Designing a minibinder against a Denitratisoma HTH iclR-type domain-containing protein

The site on this target, an HTH iclR-type domain-containing protein from Denitratisoma, posed a problem of mixed chemistry. Its largely helical surface set methionines, valines and a phenylalanine among arginines, lysines and acidic residues. Nonpolar groups gain from being hidden from water, whereas charges pay for burial unless they find a partner, and a binder had to accommodate both.

Target sequence: MARPAPPEDFEARFDHAFAMVAFVANRYLVSHMRRVMVELGVDLESAFIYGTLGMLNIAAEMPPGTAPSSILEESGQLPEDRVHPVRLSDLSQVAGLPRETVRRKLEKLRSLGKIERTADGAWQVCRVEADSVSRAFTRETVVRLLATAQEVNRVLDATAP

Starting sequence of the 92-residue minibinder: NENEKKQKELFKDFKKVKKLYKELKKKVKEKGGDDQDESNLKLIAAFLGFMFFFISNPPSPSPENTKTFFKQAKEDLKEFEEWTKENIKKLD

The two are predicted to dock like this:
């Protein structure tokens, strides 16, 4: 479980370290965008749609405070009958992109085997591919994210208010 | 001083990536790039803007943070130099 918010001198430390914290956080984000585009073999907008779809497919089953053992299979994945396919119109609204743009990108992602369309026309990320390339990519993402968080903490700790 | 020397080295690396970006942009225009090529160009451009700002205004709240900045900036510039070269090579 994440630790509580830092003590009241956090804001002073953050203000004094703002540029360095901004650099550290944003270099992670820029690097991650590159990694996702390379991994999926697509443009950035398609990668964003893919990530948004995946998040929406599982978000209802993982509210804050949910214990993993109460919902996840031993594989660490949500049971298939608990995955929520998403309609194009809902995905377009959440992603903030035009419906036709989202439709074109979804068809491209489907042709690459990344997502699938259900019998009633909704969309979801292909579950089966997660145990190979997708899992290794996610592991590296988590390692880099944790390293970034640690570096932010180091910067704040080294900064006098 | 040593920080000014490191900043000058970072600008040298920055200019190298910027030159490669301009070369890549020209090749993509000449060959008619796809959505992925255009996304790659946009990300490299955003990276260059990001790096120009921070190299010009190095964050230095402490000596440790300054050392970390120079190290990380150099690593990122090298990463983007190599990635940009790979993209140029793919269009050859």
């Amino acid at each position: 479980m994440a630790r509580p918010a830092p003590p009241e001198d956090f804001e002073a430390r953050f203000d004094h370290a703002f540029a360095m914290v901004a650099f550290v956080a944003n270099r992670y984000l820029v690097s991650h965008m590159r990694r996702v585009m390379v991994e999926l073999g697509v443009d950035l907008e398609s990668a964003f749609i893919y990530g948004t779809l995946g998040m929406l497919n599982i978000a209802a089953e993982m509210p804050p405070g949910t214990a993993p053992s109460s919902i996840l299979e031993e594989s660490g994945q949500l049971p298939e009958d608990r995955v929520h396919p998403v309609r194009l119109s809902d995905l377009s609204q959440v992603a903030g992109l035009p419906r036709e743009t989202v439709r074109r990108k979804l068809e491209k992602l489907r042709s690459l085997g990344k997502i699938e369309r259900t019998a009633d026309g909704a969309w979801q990320v292909c579950r089966v591919e997660a145990d190979s390339v997708s899992r290794a990519f996610t592991r590296e993402t988590v390692v880099r994210l944790l390293a970034t968080a640690q570096e932010v903490n180091r910067v704040l700790d080294a900064t006098a208010p | 001083n040593e920080n000014e020397k490191k900043q000058k080295e970072l600008f040298k690396d920055f200019k190298k990536v910027k030159k490669l970006y301009k070369e890549l942009k020209k090749k993509v225009k000449e060959k008619g790039g796809d959505d992925q090529d255009e996304s790659n160009l946009k990300l490299i451009a955003a990276f260059l803007g990001f790096m120009f700002f921070f190299i010009s205004n190095p964050p230095s709240p402490s000596p440790e943070n300054t050392k970390t900045f120079f190290k990380q900036a150099k690593e990122d510039l090298k990463e983007f130099e190599e990635w940009t070269k790979e993209n140029i090579k793919k269009l050859d």

All structures and binding effects described here were computed, not measured.

In the starting model, the binder's second helix ran from the target's loop at V42 and D43 to the nonpolar patch around target F23. Its third helix lay alongside, facing target M20, R27 and R34. Each variant was made from the best design so far, called the parent, and compared with it.

The first variant was P61L/A73M. The binder's loop residue P61 had only grazed target M20 and T159, and A73 in its third helix had just reached target F23. P61L/A73M within the binding region of the binder was predicted to strongly disfavor binding to the target. The variant could not be placed reliably, so it offered no contacts to interpret. Losing proline may have loosened the loop, or methionine may have crowded the helices, but the two effects could not be separated. The parent was retained.

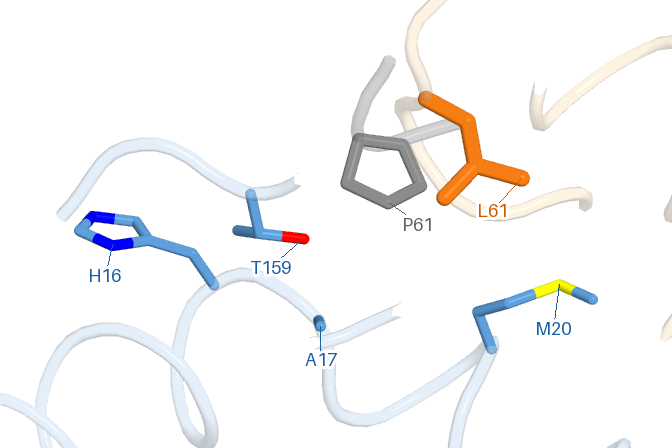
Binder change P61L, laid onto the parent's pose, with the old side chain in gray, the new one in orange and target H16, A17, M20 and T159 in blue. Each close-up shows one of several predicted models, with close polar atoms joined by dashes; a bond that most other predictions lack is treated as absent in the text.

E38Q removed a negative charge from the binder's second helix, at a position with no consistent contact with the target. As a result of E38Q, predicted affinity toward the target was lost, and the change was dropped. The glutamine made no lasting contact either, so the contacts did not explain the decline.

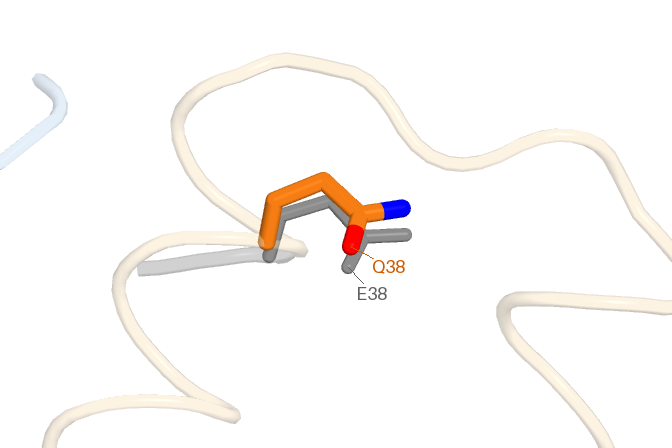
Binder change E38Q, with no target residue near enough to be drawn.

S39T added a methyl group to a serine in the second helix that had rested against target D43 and L44 and hydrogen-bonded to the L44 backbone. The thing to know about S39T is that it greatly weakened the modelled interaction with the target. No dependable bound arrangement emerged. A hydroxyl that reaches the other chain's backbone sits very close to it, and there was probably little room for threonine's branch. Serine stayed.

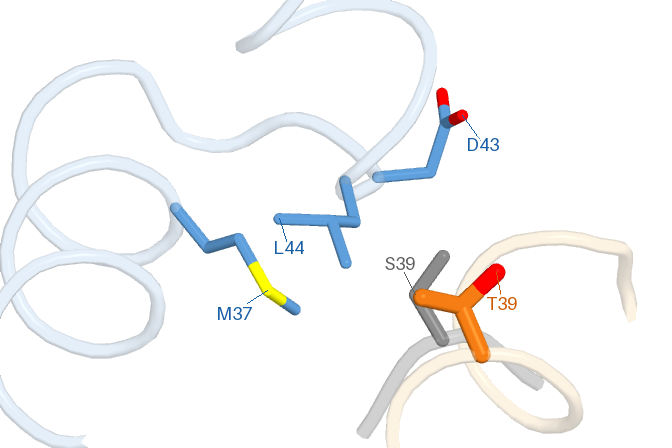
Binder change S39T beside target M37, D43 and L44.

Q36Y/A46V altered two positions in the second helix. Binder Q36 had touched target V42, while binder A46 had no regular partner on the target. Together these changes favored binding in the prediction, and the variant became the parent. The tyrosine spread across target M37, G41 and V42, while the valine still made no steady contact. Target M37 now met binder S39 in place of binder L43 and W83, and binder Q72 gained a backbone hydrogen bond with target R27. Broader coverage of the target's loop was a plausible reason, although valine might have helped by adjusting the binder's own packing.

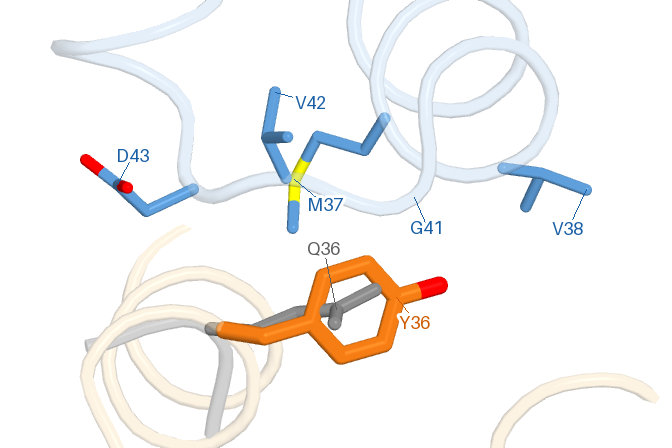
Binder change Q36Y with target M37, V38, G41, V42 and D43.

N65Y placed an aromatic ring in the third helix, where asparagine had lain against target M20 and V155 and hydrogen-bonded to target T159. As a result of N65Y, much of the computed affinity was lost, and the parent stood. The tyrosine touched target M20, E151 and V155 but lacked the hydrogen bond. Distant contacts shifted too, with binder F47 leaving target V30 and binder P59 leaving target A19. The ring seemed to have cost a polar interaction and nudged the whole binder.

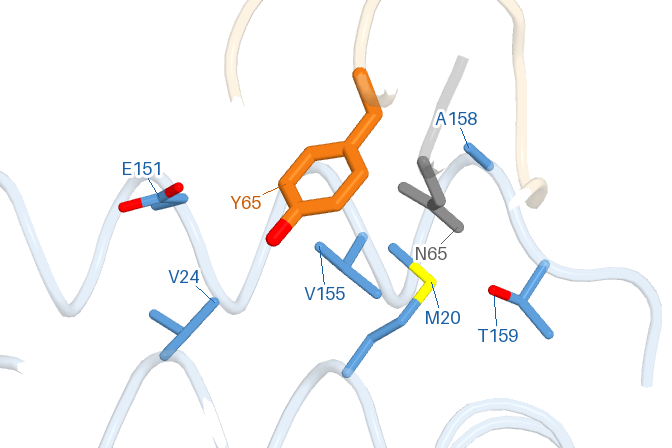
Binder change N65Y among target M20, E151, V155 and T159.

P59T replaced a proline in the binder's loop that had nestled against target A19 and M20. The thing to know about P59T is that it sharply weakened the predicted interaction. Threonine reached only A19, and the backbone hydrogen bond between binder Q72 and target R27 disappeared. Proline, which was kept, probably supplied both a nonpolar surface for target M20 and the stiffness to hold the loop there.

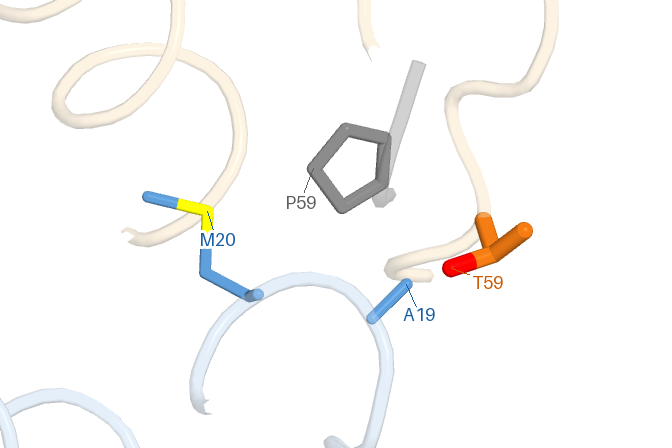
Binder change P59T next to target A19 and M20.

D35E lengthened an acidic side chain in the second helix by one carbon. The aspartate had formed a salt bridge with target K105 while lying against the similarly charged target D43. D35E within the binding region strongly disfavored computed binding and was discarded. The glutamate kept those contacts and added a salt bridge to target K108, so the contacts gave no clear explanation. An extra salt bridge in a model did not guarantee a better design.

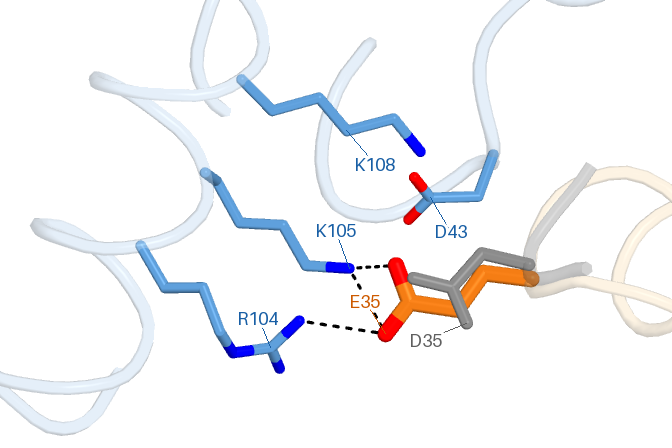
Binder change D35E with target D43, R104, K105 and K108.

F69N/E79D changed two residues of the third helix. Binder F69 had covered target M20 and F23, and binder E79 had lain along target R34 in a salt bridge. As a result of F69N/E79D, a great deal of predicted affinity was lost, and neither change was kept. The binder's position on the target became uncertain. Asparagine would offer less to a nonpolar patch, and aspartate might fall short of the arginine, so either or both could have been responsible.

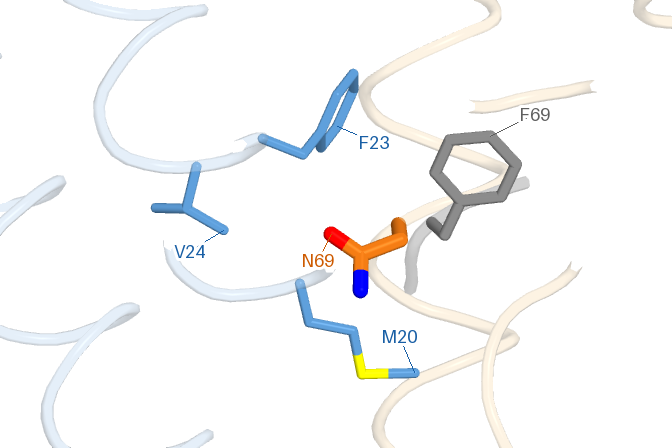
Binder change F69N facing target M20, F23 and V24.

L43A/N65R shortened a leucine in the second helix that had contacted target M33 and R34, and replaced the asparagine that met target M20, V155 and T159. The thing to know about this pair is that it severely weakened the modelled interaction, leaving the parent in place. No trustworthy complex was obtained. Alanine may have left a cavity, and arginine may have been too large for its site, but neither change was tested alone.

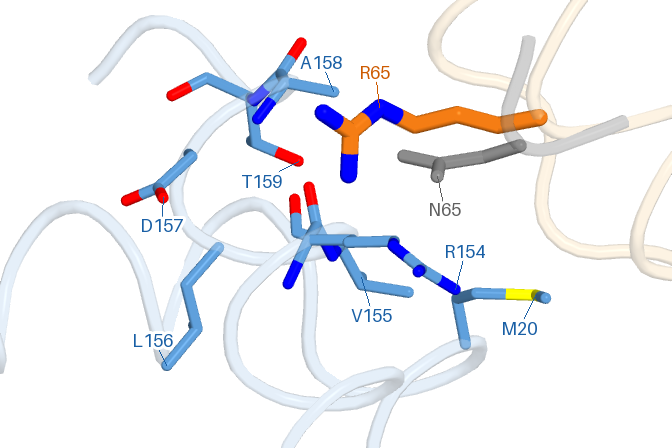
Binder change N65R, laid onto the parent's pose, near target M20, R154, V155 and T159.

Y36Q/Q72R restored glutamine where tyrosine had covered target M37, G41 and V42. It also replaced Q72 in the binder's third helix, which had touched target F23 and R27. Y36Q/Q72R had a roughly neutral influence on predicted binding and was not adopted. Binder Q36 held target G41 and V42, while target M37 returned to binder L43 and W83. The new arginine formed a salt bridge with target E151 but sat near the positive charge of target R27. Gains and losses may have cancelled, or neither change may have mattered much.

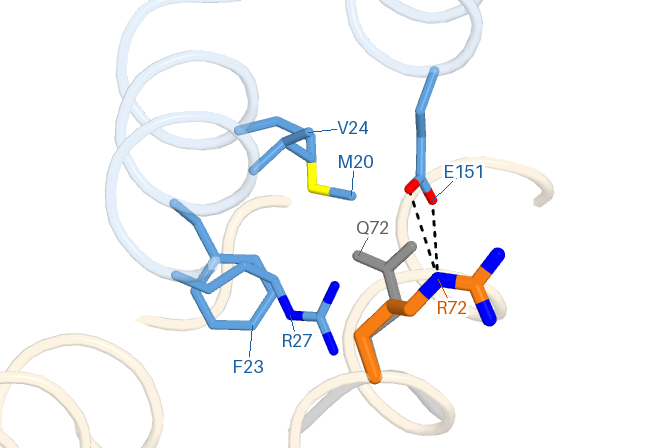
Binder change Q72R with target F23, R27 and E151.

N40A trimmed an asparagine in the second helix that had only brushed target M37. As a result of N40A, predicted affinity toward the target was gained, and Q36Y/N40A/A46V became the parent. Alanine made equally little contact, but binder W83 regained its contact with target M37. Removing a polar amide may have let the nonpolar groups settle together, and alanine's preference for helices may have steadied this segment.

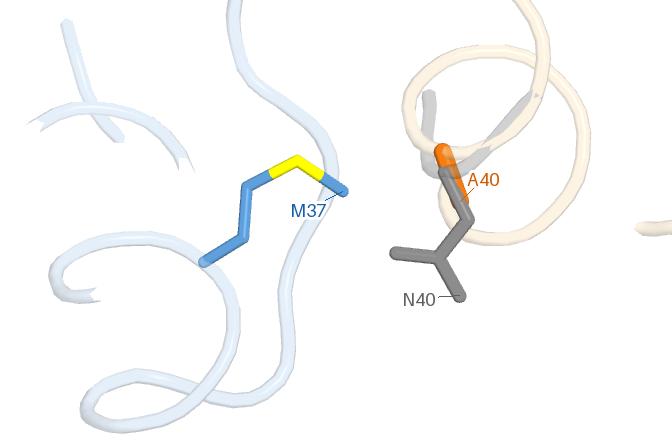
Binder change N40A beside target M37.

F50W/F80L enlarged one aromatic residue and removed another. Binder F50 in the second helix had pressed against target F23, N26 and R27, and binder F80 in the third against target V30 and R34. The thing to know about F50W/F80L is that it greatly weakened the computed interaction, so both phenylalanines stayed. Tryptophan found no new partners, leucine lost steady contact with the target, and binder E79 gave up a hydrogen bond to target S31. Uncovering target V30 and R34 was a likely cost, though crowding by tryptophan could not be excluded.

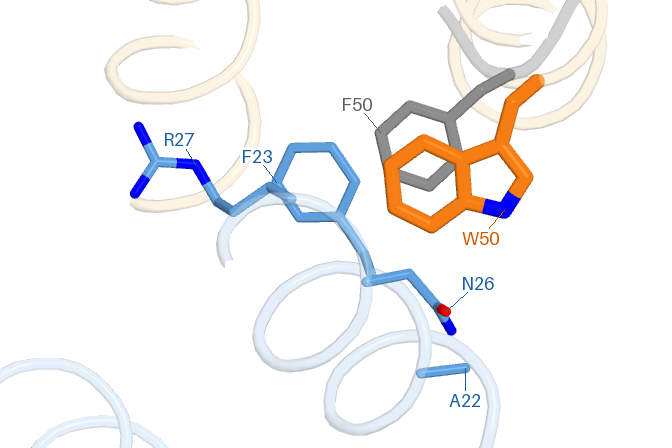
Binder change F50W against target A22, F23, N26 and R27.

E79R reversed the charge of the binder glutamate that had paired with target R34 and hydrogen-bonded to target S31. E79R within the binding region was predicted to strongly disfavor binding, and it was rejected. The arginine still lay against target R34, but both polar interactions were gone. Exchanging attraction for repulsion between two positive groups was the most likely cause.

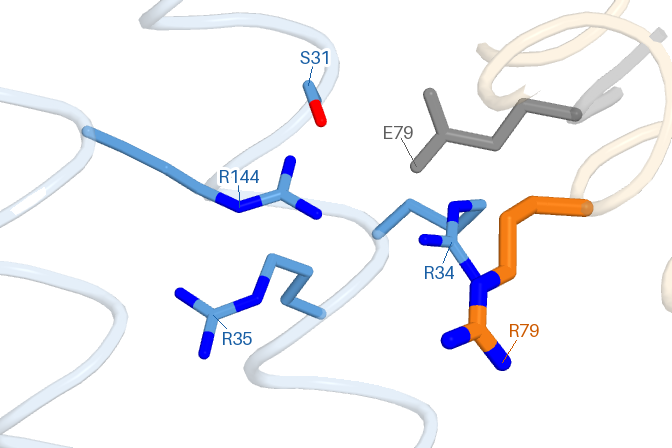
Binder change E79R with target S31, R34, R35 and R144.

D35Y/F54S changed widely spaced residues of the second helix. Binder D35 had bridged to target K105 beside target D43, and binder F54 had covered target A22 and F23. As a result of D35Y/F54S, modelled affinity fell steeply, and the parent was kept. The tyrosine touched target D43 but made no salt bridge, the serine reached only target F23, and binder Q72 slipped away from F23. Losing a charge pair, losing nonpolar cover, or both could have accounted for the fall.

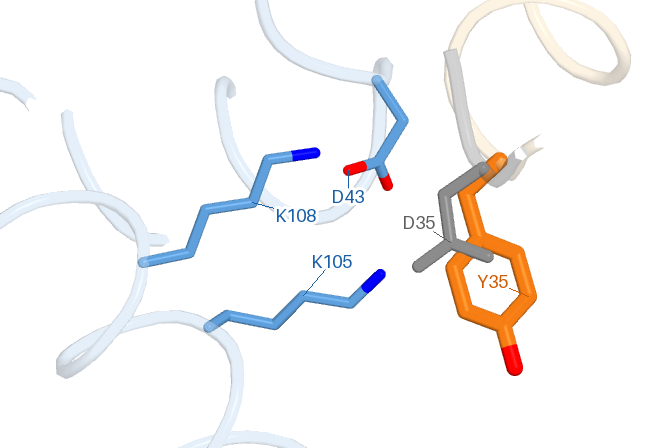
Binder change D35Y near target D43, K105 and K108.

L43F put a ring in place of the binder leucine that had fitted against target M33 and R34. The thing to know about L43F is that it weakened the predicted interaction by a wide margin. Phenylalanine kept those neighbours and also reached target V30, but the hydrogen bonds from binder Q72 to target R27 and from binder E79 to target S31 vanished. The extra bulk may have displaced the binder's third helix. Leucine remained.

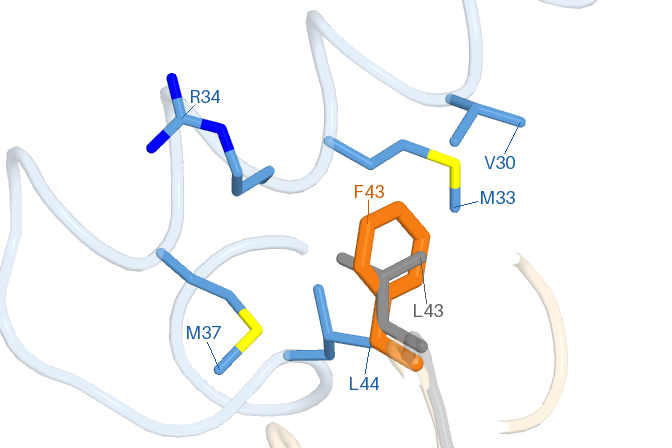
Binder change L43F among target V30, M33, R34, M37 and L44.

Q72F replaced the binder glutamine that had contacted target F23 and R27 and made a backbone hydrogen bond with the latter. Q72F had an essentially neutral influence on computed binding, so the parent was unchanged. The ring touched target F23, V24, R27 and E151, but the hydrogen bond was lost, as was a salt bridge between binder E64 and target R154. Wider packing may have offset the missing polar interactions.

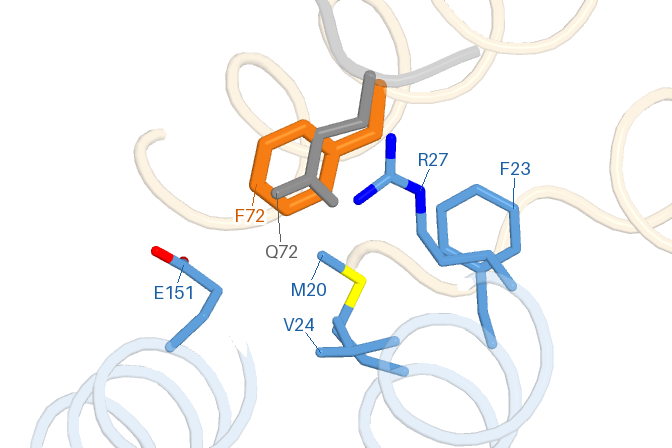
Binder change Q72F with target F23, V24, R27 and E151.

Y36V/F69V exchanged two aromatic residues for valine. Binder Y36 had spanned target M37, G41 and V42, and binder F69 had sat on target M20 and F23. As a result of Y36V/F69V, much predicted affinity was lost, and the pair was set aside. Binder V36 reached only target V42. Binder V69 kept its partners, but nearby binder T68 and P59 lost target M20 and A19, respectively. Valine is short and relatively poor at forming helices, which could have hurt at either position.

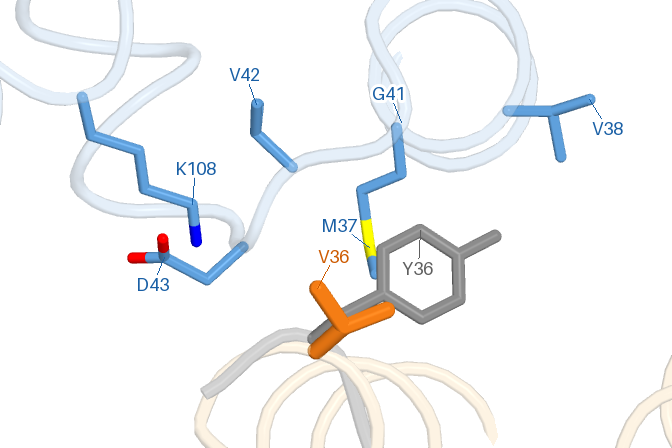
Binder change Y36V beside target M37, G41 and V42.

Y36M put a flexible nonpolar chain where the binder's tyrosine had covered target M37, G41 and V42. The thing to know about Y36M is that it left the modelled interaction about where it was, and tyrosine was retained. Methionine covered the same residues and reached target D43, although binder Q72 and E79 lost their hydrogen bonds to the target. This suggested that reach mattered more here than an aromatic ring.

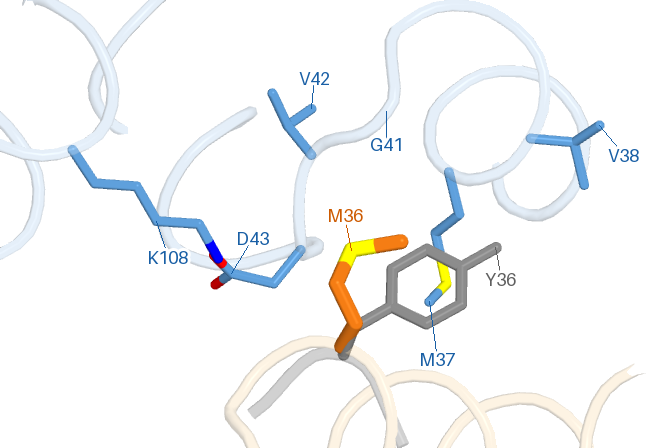
Binder change Y36M with target M37, G41, V42 and D43.

The best design overall was Q36Y/N40A/A46V. It was predicted to bind far better than the starting design, and its interface was modelled with confidence.

Final sequence: NENEKKQKELFKDFKKVKKLYKELKKKVKEKGGDDYDESALKLIAVFLGFMFFFISNPPSPSPENTKTFFKQAKEDLKEFEEWTKENIKKLD

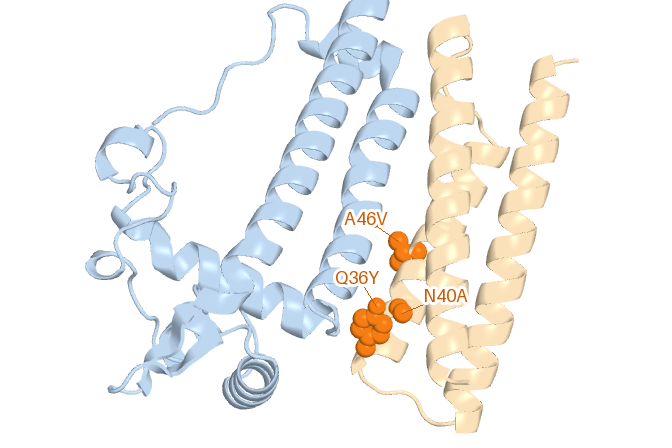
The whole final complex, with the target in pale blue, the binder in pale orange and the side chains changed by Q36Y/N40A/A46V as orange spheres.

The predictions favored a binder that laid a nonpolar strip along the target and met its charges with opposite ones. Binder F50, F54, P59 and F69 covered the region around target M20 and F23, while binder L43, F47, F80 and W83 covered the stretch from target V30 to V38. Binder E75 and D76 paired with target R27, binder E79 with target R34, binder D35 with target K105, and binder E64 with target R154.

Single changes showed a predicted preference for aspartate at binder position 35, serine at 39, alanine at 40, leucine at 43, proline at 59, asparagine at 65 and glutamate at 79, as well as an unexplained one for glutamate at 38. Position 36 accepted tyrosine or methionine, and position 72 glutamine or phenylalanine. The predictions argued against added bulk at 39, 43 or 65, against a positive charge facing target R34 and, on the evidence of paired changes only, against shrinking the phenylalanines of the nonpolar strip.